# A minibinder for lymphocyte antigen 86

The target was lymphocyte antigen 86 (MD-1) from Neobatrachia, a group of frogs. The site consisted mostly of strand residues, with adjoining loop and helical positions.

Target sequence: MPVAKGRKRTKGLFGKEKDRFCTMKDFSIFLFAFCCLYLGEMKEWPRHTVCRMKNVEVYYKSCDPLQDIGVSFNPCPLGDRDHVNLTIGVILRHHINSLFCNVNIFNNGHKLLNYEETFCDHLQRYSFCRKKKGEFVLFHHPVRIPISFIPQGNFRILTQLLNEDNLTIACADFNINIA

Starting binder, 63 residues in three helices: EEDFKILVYRFIRFIFGQDEKDDDKDDFRKLLKELRELLKKIKNKGQRRVIIIIIKILESMIQ

Predicted structure:
């Protein structure tokens, strides 16, 4: 009676190679890549229109990936009007004991100016100073903008606000067209 | 350079950081005079452009 059962039970060794047969690897890699691409294309915040007048257009986007920001001018600046009420609305994701402001201004792609200032140190001049995480900040401030004397062109204003722990409070990327 | 930053910061703080009074016109005229003098000395084209813009804005706010 010849027994042609020379087969060895090497299932232990074959089990070690199961990682090489990762049939889910074809779908998993594809699904992982798709999810990474989808997440890497994080939803940008919508572009908001602040003003659309014949001589000036102002748009902005939040550059904080975690929240949008409300900004308005009332009234919109015209050549004859230089007084505008700025309104900013934001929910605090972090507290404010000190607020570091960094503003970069560009004209037609060229950097014109970097401005840095710290608020809420010893002077508590604004309502948002010492506000806590989870509070809503509605900031109203009058500004003078004599728009008729600002040269024609495209301006970008990148405004970044950080607290004392270097955490983002707000970030706004403005695009301003002056005709 | 340092004069440029100081004058630009004074201007920006004026625009955004004050609850102002009528006596601010004398401060505007002083800043305007200092900017005009700085413009004579500055050669950087980008800085010159910023100074010219600020000068025009200040002139309109005085009148």
């Amino acid at each position: 009676m010849p027994v042609a059962k020379g087969r060895k039970r090497t299932k232990g060794l074959f089990g070690k190679e199961k990682d090489r047969f990762c049939t889910m690897k074809d779908f998993s890699i594809f699904l992982f890549a798709f999810c990474c691409l989808y997440l890497g294309e994080m939803k940008e915040w919508p572009r908001h229109t602040v003003c659309r007048m014949k001589n000036v257009e102002v748009y902005y986007k939040s550059c904080d990936p975690l929240q949008d920001i409300g900004v308005s001018f009332n009234p919109c600046p015209l050549g004859d009007r230089d007084h505008v009420n700025l309104t900013i609305g934001v929910i605090l994701r972090h507290h404010i004991n000190s607020l570091f402001c960094n503003v970069n201004i560009f004209n037609n792609g060229h950097k014109l100016l970097n401005y840095e200032e710290t608020f809420c140190d010893h002077l508590q001049r604004y309502s948002f100073c010492r506000k806590k995480k989870g509070e809503f900040v509605l900031f109203h401030h009058p500004v003078r903008i004599p728009i008729s004397f600002i040269p024609q062109g495209n301006f970008r204003i990148l405004t970044q606000l950080l607290n004392e722990d270097n955490l983002t409070i707000a970030c706004a990327d403005f695009n301003i067209n002056i005709a | 350079e340092e004069d440029f930053k100081i004058l630009v910061y004074r201007f920006i703080r004026f625009i955004f950081g004050q609850d102002e009074k009528d006596d601010d016109k004398d401060d505007f005229r002083k800043l305007l005079k200092e900017l005009r003098e700085l413009l004579k000395k500055i050669k950087n084209k980008g800085q010159r452009r910023v100074i010219i813009i600020i000068i025009k804005i200040l002139e309109s706010m005085i009148q």

All structures and binding effects were computed estimates, and none was measured. Each trial made substitutions in the best design so far, called the parent.

## Helix 1 and the rest of the bundle

In trial 1, Y9H with Q18P was predicted to be binding-neutral. The parent had no reliable placement on the target. In the variant, His9 in helix 1 lay against target Tyr115 and hydrogen-bonded to the Glu116 backbone, while the binder's loop residue Pro18 met target Tyr126. These contacts brought no clear advantage, and the parent stayed.

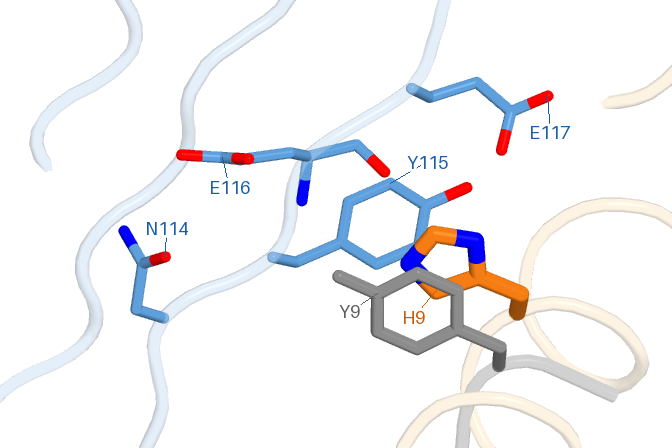
Y9H beside target Asn114, Tyr115, Glu116 and Glu117, with the old side chain gray, the new one orange and target residues blue. Throughout, dashed lines are the polar contacts of just the one model drawn; only those that persist from model to model count as bonds in the text.

Against the parent, trial 2's R49P and S60L lost on predicted binding. Neither design docked convincingly, so contacts offered no explanation, although proline may have distorted helix 3.

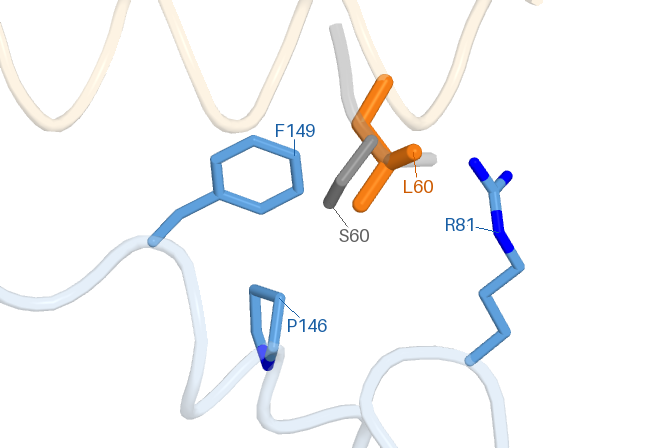
S60L with target Arg81, Pro146 and Phe149.

Trial 3 compared Y9M plus K56E with the parent, and predicted binding was worse. Helix 1 lost an aromatic ring and a charge on helix 3 was reversed, but the placement remained too uncertain to interpret.

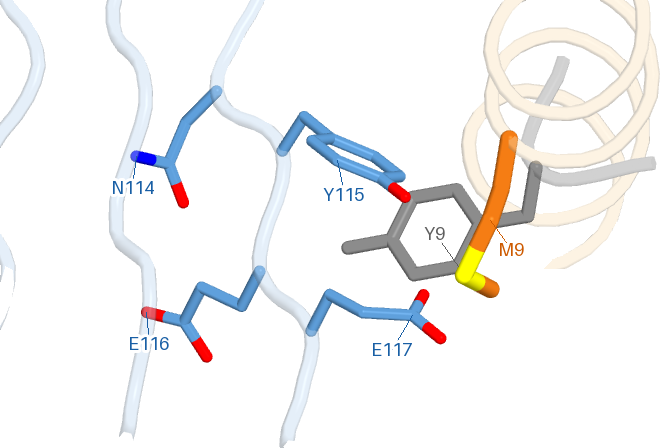
Y9M with target Asn114 through Glu117.

With F28Y and S60V in trial 4, the binder was expected to stick about as before. A new hydroxyl on helix 2 and a nonpolar side chain on helix 3 left its position unresolved, and neither was kept.

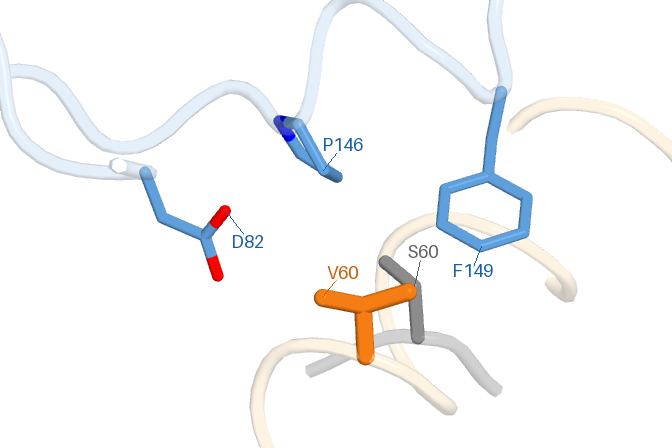
S60V with target Asp82, Pro146 and Phe149.

With I15P and V50L in trial 5, predicted affinity decreased. No dependable contacts emerged. Proline may have disrupted helix 1, but its effect could not be separated from that of the larger leucine on helix 3.

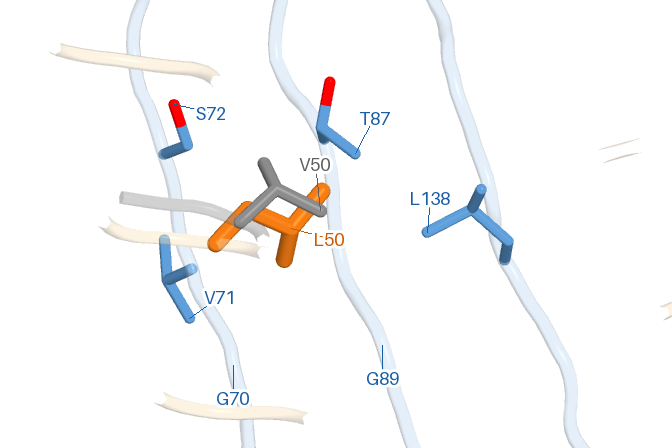
V50L, with the old binder laid onto the new pose, near target Val71, Ser72, Thr87 and Leu138.

Trial 6's E37A was modelled as neutral for binding and was not retained. The alanine, on helix 2, made no lasting contact with the target, consistent with its lack of effect.

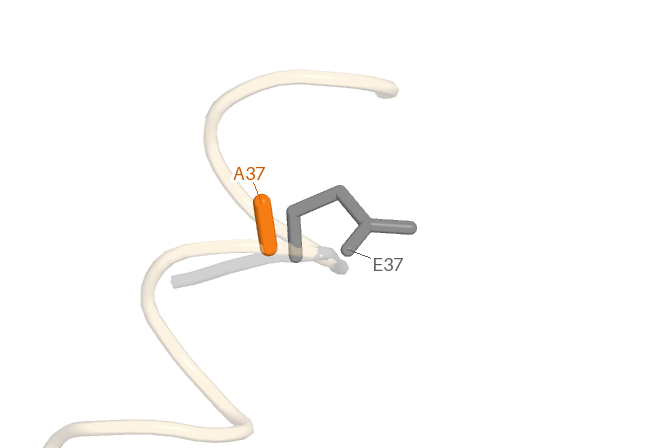
E37A, with no target residue close enough to draw.

In trial 7, the variant with V8R and S60F was predicted to bind less well than the parent. The substitutions added charge to helix 1 and bulk to helix 3, but no trustworthy complex showed which mattered.

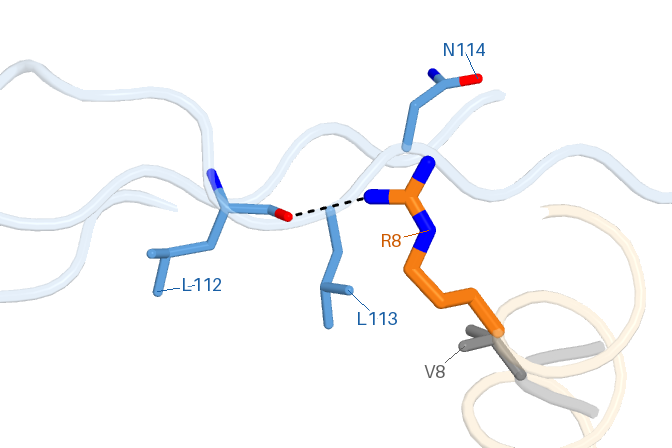
V8R with target Leu112, Leu113 and Asn114.

Trial 8 tested M61E, and computed binding was worse. Glutamate replaced a flexible hydrophobic side chain near the end of helix 3. With both placements uncertain, the cause was unclear, and the starting design remained the parent.

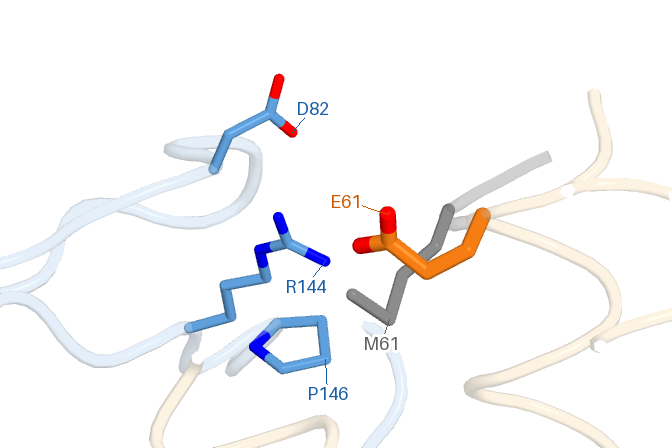
M61E with target Asp82, Arg144 and Pro146.

## The target strand from Lys111 to Glu117

In trial 9, Y9Q and V50G were predicted to make the binder stick far more tightly, and both were carried forward. The binder now had a defined position. Its Gln9 rested against target Tyr115 and hydrogen-bonded to the Glu116 backbone, a natural partner for a side-chain amide. Binder Gly50 grazed target Leu112 and Leu113.

Removing the valine side chain may have let helix 3 approach the strand. His9 had made the same contacts as Gln9 without a gain, which also suggested a role for Gly50, but neither substitution was tested alone.

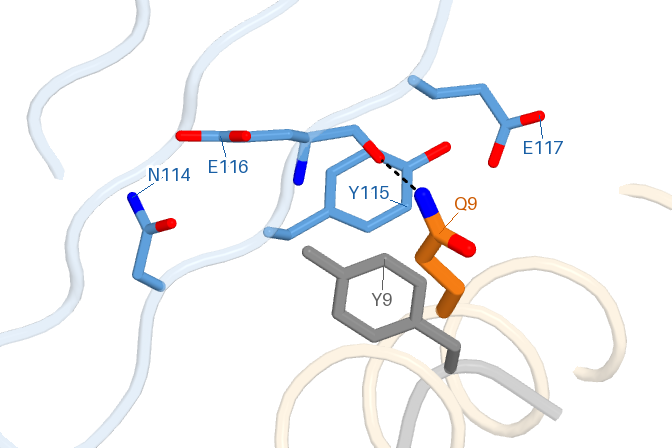
Y9Q with target Asn114 through Glu117.

With R13Y and G46M in trial 10, predicted affinity fell sharply. In the parent, Arg13 on helix 1 formed a salt bridge with target Glu117, and Gly46 on helix 3 brushed target Lys111 and Leu112. The variant no longer docked reliably and was discarded. Losing the charge pair, crowding the strand with methionine, or both could have been responsible.

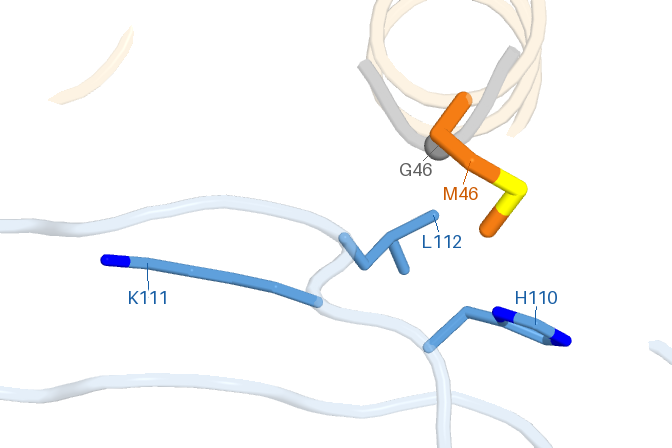
G46M with target His110, Lys111 and Leu112.

## The target segment from Pro142 to Phe155 and its surroundings

Trial 11's I57W was predicted to hinder binding. Ile57 on helix 3 sat against target Pro146, whereas tryptophan also reached Ile145 and Ile150. The broader contact did not explain the loss, though the large, rigid ring may have fitted this nonpolar patch poorly.

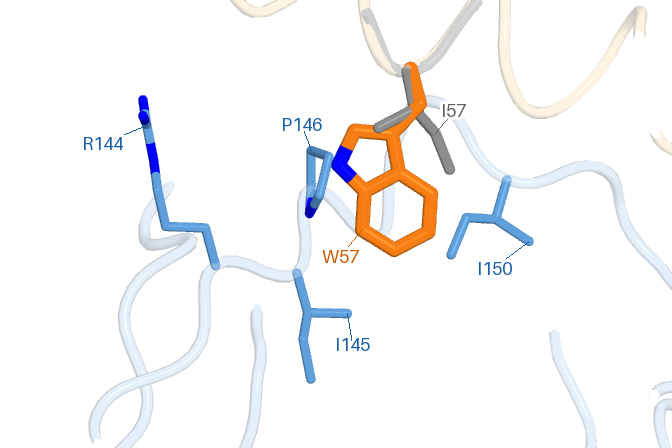
I57W with target Arg144, Ile145, Pro146 and Ile150.

In trial 12, K56H tied with the parent on predicted binding. Both side chains only skimmed target Phe149 from helix 3, suggesting a peripheral position. Lys56 stayed.

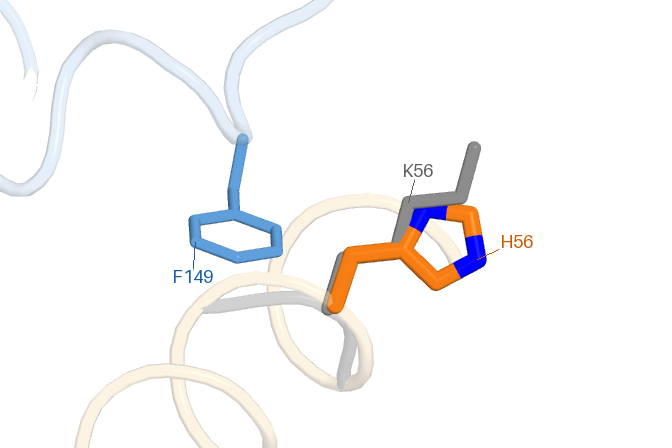
K56H with target Phe149.

Trial 13 compared I15L with the parent, and predicted binding was better. Ile15 on helix 1 had only glancing contact with target Pro142 through Ile145. Leu15 settled against target Arg144, and their backbones formed a hydrogen bond. Leucine branches farther from the backbone and suits helices better, which may have permitted that approach. This variant became the parent.

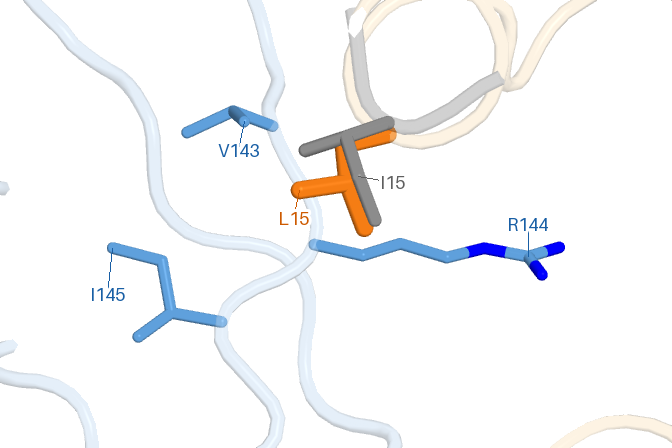
I15L with target Val143, Arg144 and Ile145.

In trial 14, F14I and I54M were expected to tighten binding, and both were kept. On helix 1, Phe14 had lightly touched target Arg144, while Ile14 made no consistent contact. On helix 3, Met54 lay against target Leu113 as isoleucine had. Elsewhere, binder Gln18 gained contact with target Pro142, and binder Ile53 with target Phe155. The pair may have adjusted how the bundle sat, but neither could be credited alone.

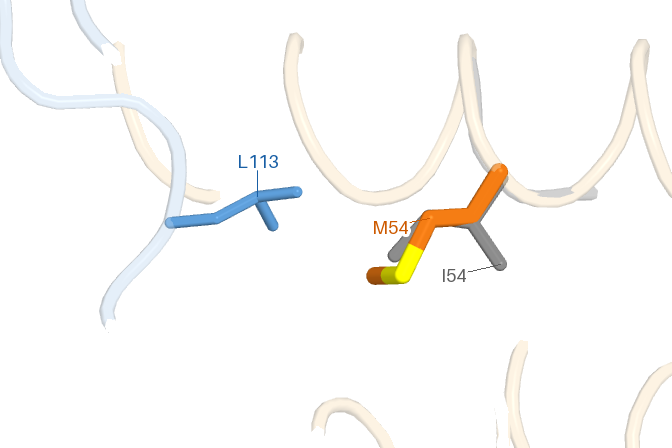
I54M with target Leu113.

With F28Q and M61R in trial 15, modelled affinity dropped steeply. Phe28 on helix 2 and Met61 on helix 3 had both pressed against target Arg144, and the variant lost its defined placement. Plausibly, the substitutions removed nonpolar support for that arginine and set a repelling charge beside it.

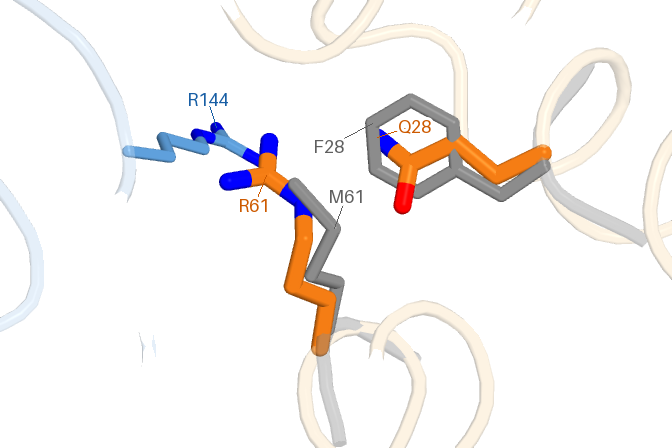
M61R and F28Q near target Arg144, with the variant laid onto the earlier design's pose.

Trial 16's I52M was predicted to be binding-neutral. Neither residue at this helix 3 position steadily engaged the target. Binder Glu20 gained a salt bridge with target Arg144, and binder Lys56 leaned on target Phe149, but without a clear benefit, so the parent stayed.

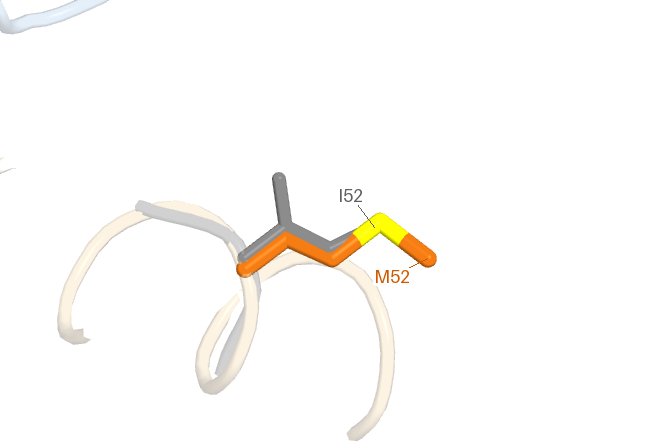
I52M, with no target residue close enough to draw.

## The whole interface

The best design came from trial 14 and carried Y9Q, F14I, I15L, V50G and I54M. It was predicted to bind far better than the start, with a confidently modelled interface.

Final sequence: EEDFKILVQRFIRILFGQDEKDDDKDDFRKLLKELRELLKKIKNKGQRRGIIIMIKILESMIQ

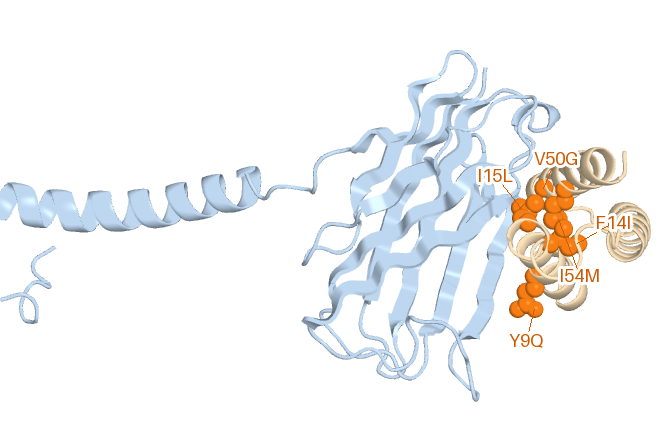
The final complex, with the target pale blue, the binder pale orange and side chains that differ from the start as orange spheres.

Along the target's Leu113 and Tyr115, the predictions favored a hydrophobic binder face, supplied by Phe4, Val8, Ile12 and Met54. Beside it, an amide at binder position 9 reached the target's Glu116 backbone, and a positive side chain at 13 paired with target Glu117. Binder Arg49 hydrogen-bonded to target Asn107 and lay against Leu112, where glycines at binder positions 46 and 50 appeared to leave room.

Along target His141 to Arg144, the favored design used Leu15, Phe16 and Gln18 for packing and backbone hydrogen bonds, and set nonpolar Phe28 and Met61 against the arginine. Binder Ile53, Ile57 and Ser60 covered the hydrophobic patch between target Pro146 and Phe155.

The predictions argued against tryptophan at binder position 57 and glutamate at 61. With less certainty, because these substitutions came in pairs, they also disfavored prolines within helices, arginine at 8 or 61, bulk at 46 or 60, and the loss of Arg13 or the aromatic ring at 28.